Minibinder variants against the RimO N-terminal domain

The target was the MTTase N-terminal domain of ribosomal protein uS12 methylthiotransferase RimO from Chlamydia abortus.

Target sequence: NKIHFISLGCSRNLVDSEVMLGILLKAGYEATELLREADYLILNTCGFLKAARDESTDYLQRIINEKKETAKIILTGCMVSKHKEELKPWLPYVHYVLGSGDVEHILSAIESKES

Starting binder, the first template: GGPFLRYPLAEDDLENPKVRAAVEKYRIKEATVILAPIEGTDTYTVGILYRKGSVVRSVSFRVTEKEFDELVAAYEAREAAQ

Co-folded model of the target and the binder:
Amino acid sequence: NKIHFISLGCSRNLVDSEVMLGILLKAGYEATELLREADYLILNTCGFLKAARDESTDYLQRIINEKKETAKIILTGCMVSKHKEELKPWLPYVHYVLGSGDVEHILSAIESKES
Amino acid sequence: GGPFLRYPLAEDDLENPKVRAAVEKYRIKEATVILAPIEGTDTYTVGILYRKGSVVRSVSFRVTEKEFDELVAAYEAREAAQ
Repeated sequence: NKIHFISLGCSRNLVDSEVMLGILLKAGYEATELLREADYLILNTCGFLKAARDESTDYLQRIINEKKETAKIILTGCMVSKHKEELKPWLPYVHYVLGSGDVEHILSAIESKES
Repeated sequence: GGPFLRYPLAEDDLENPKVRAAVEKYRIKEATVILAPIEGTDTYTVGILYRKGSVVRSVSFRVTEKEFDELVAAYEAREAAQ
């Protein structure tokens, strides 16, 4: 299975992204730059500044428009924790929302049946 | 150590031709290298997490056990030298 991993914003998001990527690689997932190849699209959002939140939702819209029909979207990061109401228009398209304190559970999020 | 290793991309990592190819293909400057044995297998993967503009992206590729051990040894040598 292939993942497309995008992280936006601050240095904290970078550390979380490193941890999540490591967990996924150990489990046998392959990271690809090709959005249309991915079975899972993971967006680590930024919630600090309005411009960063807008960048996060713009990228999410692009993912929704361009992903394989069968591919599943996982959202995480600060915006999920602090500005979830701004994400409401996109939540029907998202497979799982993972809190920023829960990044070690990324594998469970991918395998979850709830959407 | 833990189940995978992560560290800033270093010059001697470019001695591995797959790492060098990825760095050249994606014009990678600053990055985190992730070295992960695939659980339950005899296979090894290298991940590179890198910035492209305001966005951090990633790619990964498989390496041989010899390649993996060489990357780990280079990291350990750098850590020992401080």

Every structure and effect described here was predicted by computation, and none was measured.

The first candidate changed binder alanine 36 to isoleucine, leucine 49 to valine and valine 56 to leucine. The predicted effect on binding was strongly unfavorable. In strand 3, Leu49 had rested against target Leu14, Ser17, Glu18 and Leu21, a helical surface that the shorter valine scarcely reached. Ile36 added contact with target Gly22, while its strand 2 neighbor Ile34 lost target Gly22 and Leu25. Leu56 kept the valine's contacts. Underfilling at 49 and crowding at 36 may both have contributed.

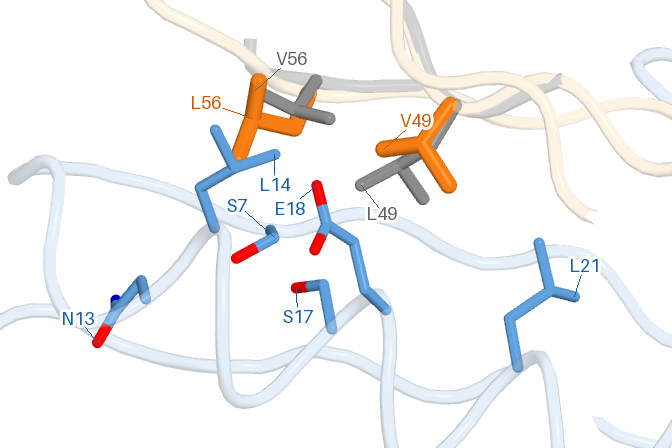
Valine 56 to leucine and leucine 49 to valine, with old side chains gray, new ones orange, and target residues including Ser7, Leu14 and Leu21 blue. Here and below, any dashes link polar atoms that lie close in one sampled model; the description keeps to bonds found in a majority of the models.

With glutamate 39 changed to proline and serine 58 to alanine, the binder was predicted to engage the target about as strongly as the template did. Proline has no backbone NH, and the loop lost its backbone hydrogen bond with target Lys26. In strand 4, Ala58 lay against target Leu21 as the serine had. The template was kept.

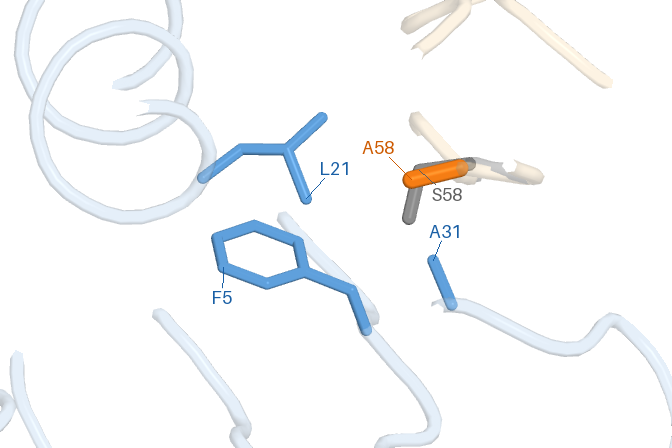
Serine 58 to alanine, beside target Phe5, Leu21 and Ala31.

The candidate changing arginine 6 to lysine and serine 58 to phenylalanine was impaired in predicted binding. Lys6, in strand 1, preserved the salt bridge to target Glu18. Phe58 reached beyond target Leu21 to Phe5, Leu25 and Ala31, but binder Phe4 lost target Val19 and Ile23. The large ring may have gained its contacts at the expense of the fit elsewhere, although neither mutation was tested alone.

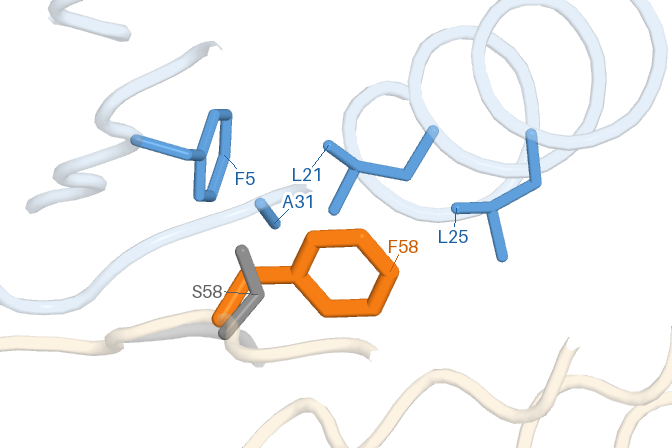
Serine 58 to phenylalanine, among target Phe5, Leu21, Leu25 and Ala31.

When arginine 57 to glutamate was tried, modelled binding held steady, and the template stayed. This strand 4 arginine had formed a salt bridge with target Glu33 but also sat near the positive charge of target Arg62. Glutamate removed both interactions and kept a hydrogen bond to target Tyr59, while binder Lys25 paired with target Glu33. The gains and losses plausibly canceled.

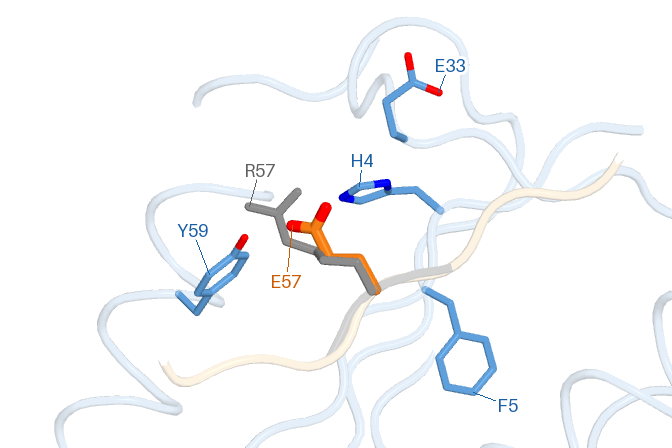
Arginine 57 to glutamate, with target His4, Phe5, Glu33 and Tyr59.

Changing glutamate 39 to proline along with valine 56 to histidine produced essentially unaltered binding in the prediction. His56 retained strand 4's backbone hydrogen bond with target Ser7 and its contact with target Leu14, though it no longer packed against the serine. Pro39 again gave up the backbone bond to target Lys26. The pair was not adopted.

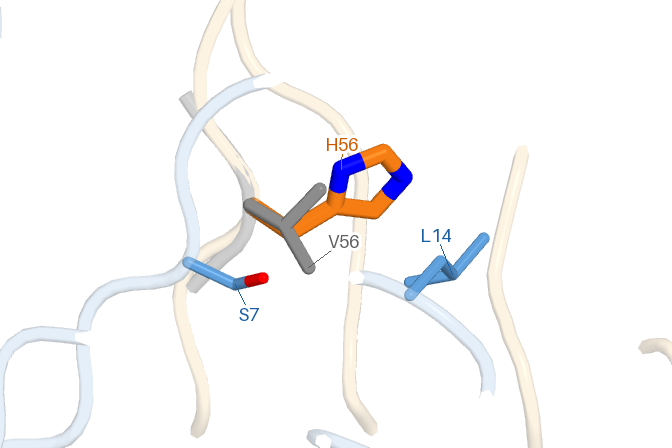
Valine 56 to histidine, next to target Ser7 and Leu14.

Applied to the template, glycine 47 to tyrosine, tyrosine 50 to arginine and valine 56 to isoleucine heavily disfavored predicted binding. The binder shifted on the target, and the backbone bond from position 56 moved from target Ser7 to Phe5. Arg50 lost the tyrosine's hold on target Glu33, while Tyr47 placed a ring against target Leu25 where there had been no side chain. That bulk in strand 3 could have forced the shift, but any of the three might have been responsible.

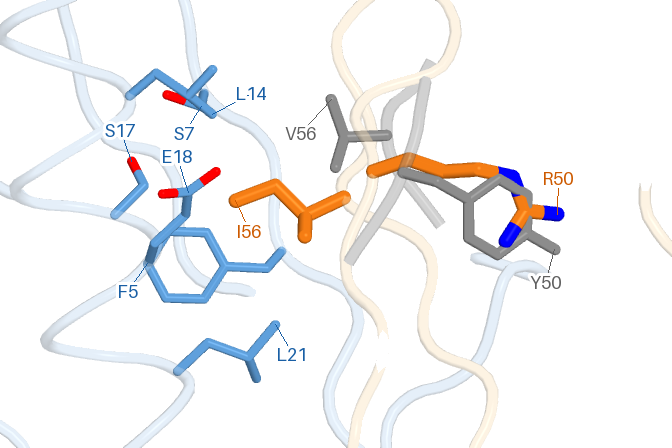
Valine 56 to isoleucine and tyrosine 50 to arginine, with the old binder laid onto the new pose and target Phe5, Ser7, Leu14 and Leu21 shown.

For valine 55 to arginine, the computed effect on binding was unfavorable. Val55, in strand 4, had occupied a hydrophobic patch formed by target Ile6, Leu8 and Tyr59. Arginine kept those contacts and added a salt bridge to target Glu55, but came close to target Arg62. Repulsion, together with the cost of placing a charge on a greasy surface, probably outweighed the new bridge.

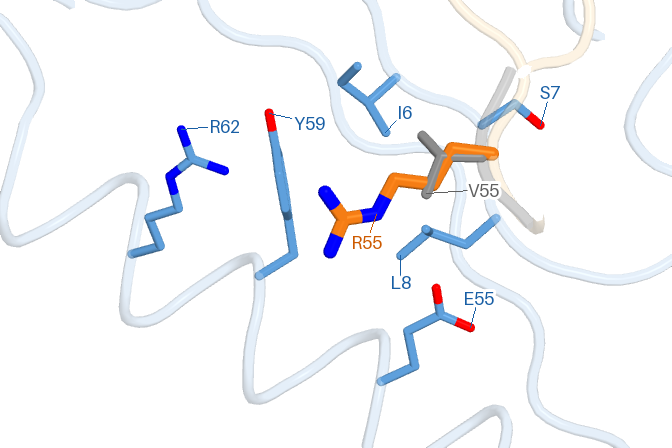
Valine 55 to arginine, with target Ile6, Leu8, Glu55, Tyr59 and Arg62.

The valine 55 to tryptophan candidate was expected to bind about as strongly as the template, which was retained. The ring covered the same patch and also reached target Glu55, while a few contacts elsewhere slipped, including binder Leu49 on target Leu14. The site apparently had room for a large uncharged residue, suggesting that charge, more than size, had hurt the arginine variant.

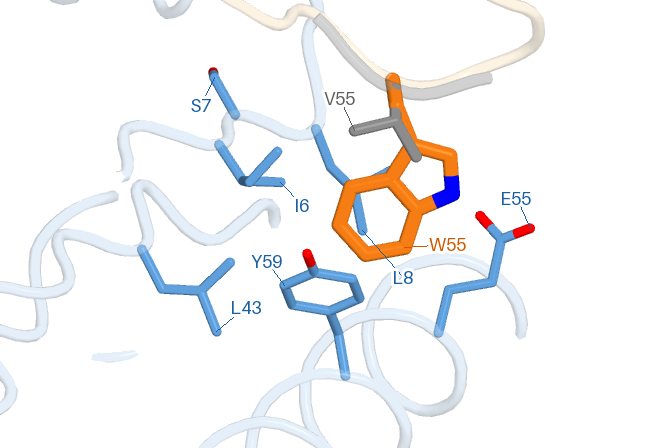
Valine 55 to tryptophan, with target Ile6, Leu8, Glu55 and Tyr59.

The candidate combining valine 56 to histidine with arginine 57 to glutamate was improved in predicted binding and became the template. His56 kept the backbone bond with target Ser7 and the contact with Leu14, while Glu57 hydrogen-bonded to target Tyr59 without the repulsion from Arg62. Because the glutamate alone had been neutral, the histidine appeared to contribute. It may have needed the glutamate beside it, or Pro39 may have masked its benefit earlier.

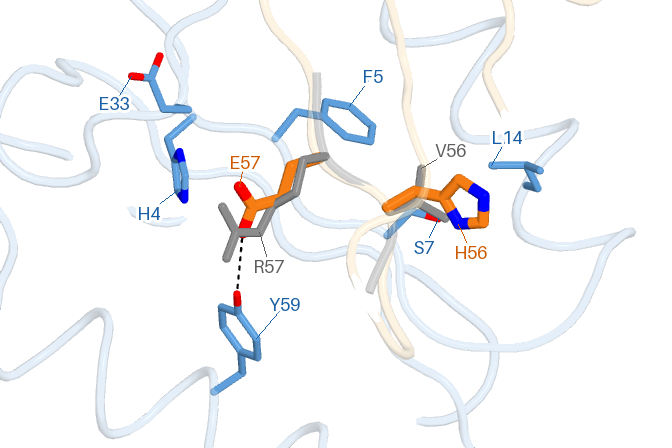
Arginine 57 to glutamate and valine 56 to histidine, with target Ser7, Leu14, Glu33 and Tyr59.

Serine 58 to alanine was then tried alone, and modelled binding rose, so the mutation was carried forward. Both residues touched target Leu21, and no contacts changed. A methyl group probably suited this nonpolar spot better than a hydroxyl, which is costly to remove from water. The earlier neutral result with Ala58 could have reflected either the accompanying Pro39 or the different neighbors at 56 and 57.

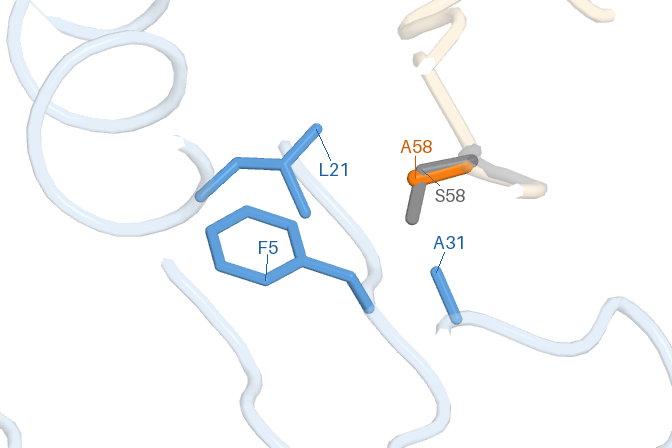
Serine 58 to alanine, facing target Phe5, Leu21 and Ala31.

Together, isoleucine 38 to valine, histidine 56 to valine and glutamate 57 to arginine produced slightly weaker predicted binding. Val38 still met target Gly28 from its loop. The two reversions restored packing against target Ser7 and the salt bridge to target Glu33, but binder Phe4 lost target Val19 and Ile23, and binder Leu49 lost target Leu14. This agreed with a preference for His56 and Glu57, although the effect of Val38 was not isolated.

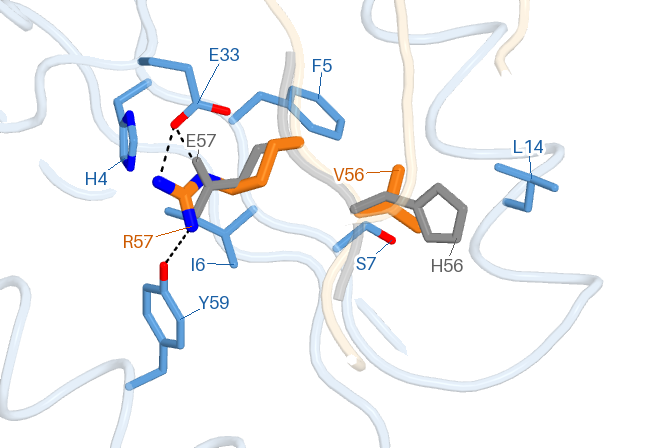
Histidine 56 to valine and glutamate 57 to arginine, with target Ser7, Leu14, Glu33 and Tyr59.

Introduced into the template, tyrosine 50 to serine disfavored computed binding. In this template the strand 3 tyrosine only grazed target Glu33, and serine made no lasting contact with the target. So small a difference in contacts did not explain the result. The ring may have supported the binder's own sheet, since tyrosine generally suits a strand better than serine does.

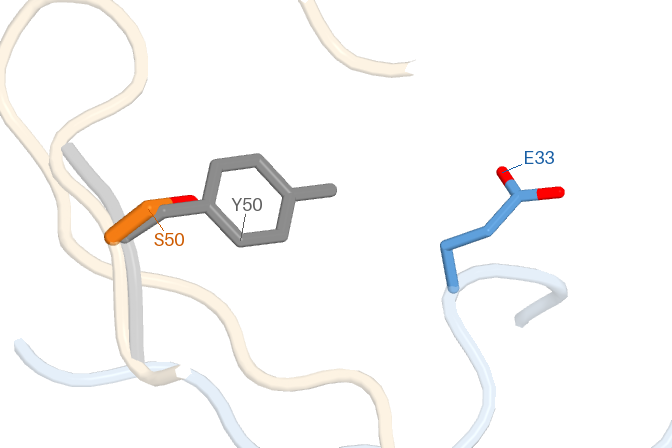
Tyrosine 50 to serine, shown with target Glu33.

The next candidate changed proline 3 to glycine, glutamate 15 to lysine and proline 37 to arginine. Its predicted effect on binding was slightly favorable, and all three entered the template. Positions 3 and 37 only brushed target Lys26 before and after, and position 15, in helix 1, had no stable target contact. The contacts offered no explanation, though removing prolines might have relaxed the N-terminal loop or strand 2.

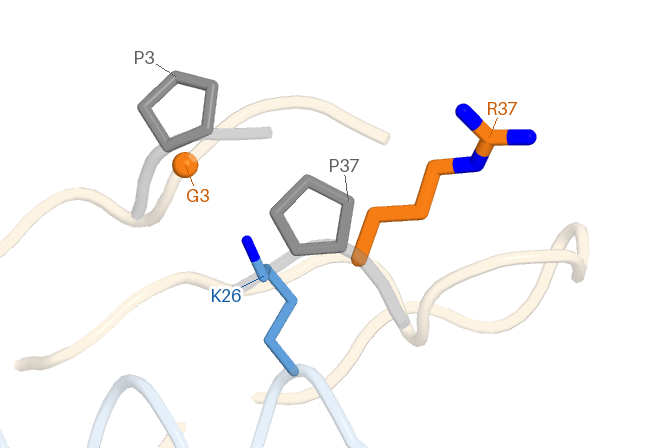
Proline 37 to arginine and proline 3 to glycine, near target Lys26.

With lysine 25 changed to arginine, the binder engaged the target about as strongly as the template did in the prediction. The helix 2 lysine had hardly reached target Glu33, whereas arginine formed a salt bridge with it. Such pairs often yield little because both charges are already well served by water, which may have applied here. Lys25 was kept.

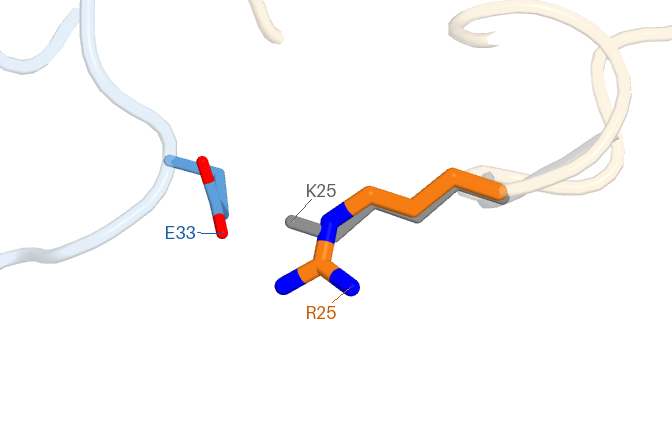
Lysine 25 to arginine, near target Glu33.

The candidate changing valine 55 to leucine and alanine 58 to serine was slightly impaired in modelled binding. Leu55 covered target Ile6, Leu8 and Tyr59 just as valine had. Ser58 exchanged the alanine's contact with target Leu21 for a hydrogen bond to the backbone of target Phe5. The decline fitted the earlier advantage of alanine over serine, though the leucine might have played a part.

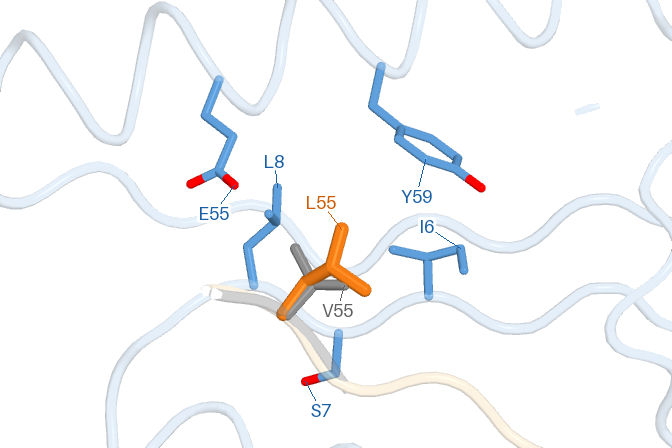
Valine 55 to leucine, against target Ile6, Leu8 and Tyr59.

When arginine 6 to tyrosine and histidine 56 to serine were tried together, predicted binding held steady, and the template stood. Tyr6 still leaned on target Glu18 but could not form the salt bridge. Ser56 lost target Leu14 and kept the backbone bond with target Ser7. Neither lost interaction therefore seemed essential, although a regained contact between binder Leu49 and target Leu21 may have compensated.

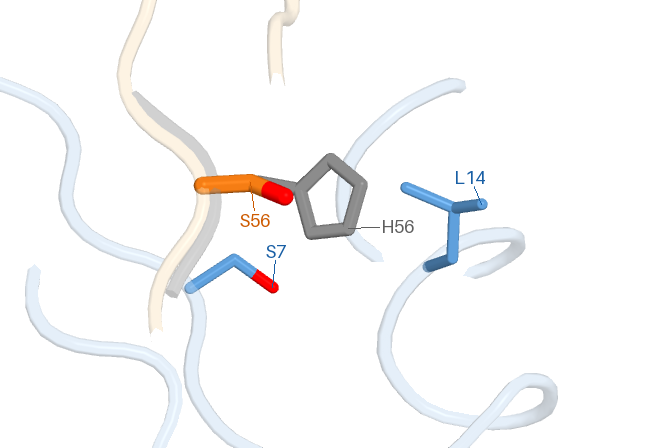
Histidine 56 to serine, beside target Ser7 and Leu14.

Changing glycine 2 to glutamine, alanine 36 to tyrosine and valine 55 to leucine produced far weaker predicted binding. Gln2 touched target Val19 in place of the glycine's backbone bond to target Lys26, and binder Glu39 lost its backbone bond to that lysine too. Tyr36 and binder Thr45 both came away from target Leu25, while Leu55 kept the valine's contacts. Crowding at 36 was a plausible cause, since both candidates that enlarged it fared very poorly, but each carried other mutations.

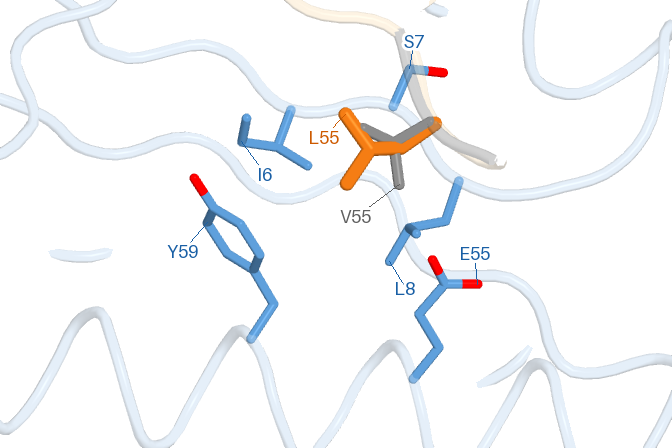
Valine 55 to leucine, with target Ile6, Ser7, Leu8, Glu55 and Tyr59.

Applied to the template, glycine 3 to glutamate was computed to be neutral for binding and was not kept. Either residue only skimmed target Lys26, and the added negative charge formed no salt bridge with it. This loop position seemed too peripheral for its side chain to matter much.

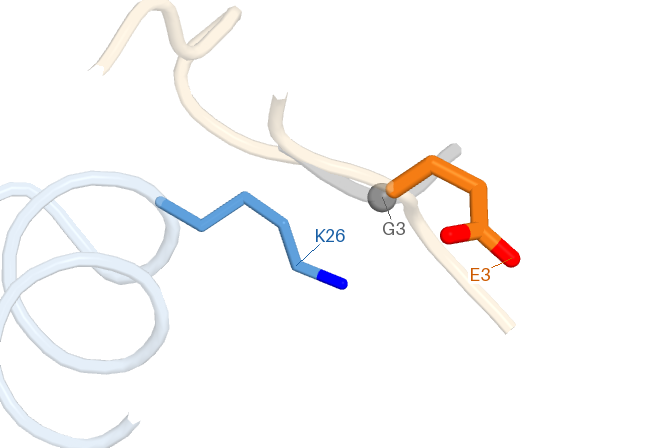
Glycine 3 to glutamate, near target Lys26.

The best design overall was the template carrying Gly3, Lys15, Arg37, His56, Glu57 and Ala58. It was predicted to bind far better than the starting binder, and its interface was modelled with confidence.

Final sequence: GGGFLRYPLAEDDLKNPKVRAAVEKYRIKEATVILARIEGTDTYTVGILYRKGSVHEAVSFRVTEKEFDELVAAYEAREAAQ

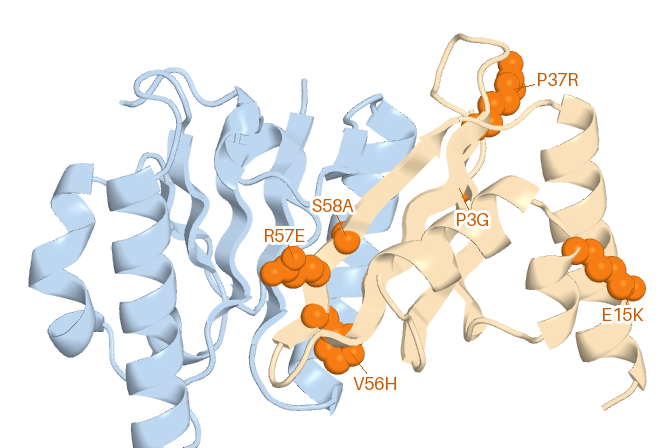
The whole final complex, with the target pale blue, the binder pale orange and the side chains that differ from the start as orange spheres.

Overall, the predictions favored a binder that laid a closely fitted, mostly nonpolar sheet over the target helix spanning Leu14 to Lys26. Binder Phe4, Ile34, Ala36, Thr45 and Leu49 supplied that surface, and the combined mutations suggested keeping 36 and 47 small and 49 as long as leucine. Binder Arg6 and Thr32 met target Glu18, though the salt bridge appeared replaceable. Backbone hydrogen bonds tied binder 39, 56 and 60 to target Lys26, Ser7 and Ala31, respectively.

Along binder strand 4, the predictions favored an uncharged hydrophobic residue at 55, histidine at 56 together with glutamate at 57, and alanine at 58 against target Leu21. Serine also appeared tolerable at 56. They argued against a positive charge at 55 near target Arg62, against replacing binder Tyr50 and, less certainly, against bulk at 58. Extra salt bridges and larger side chains brought no reliable predicted gain on this target.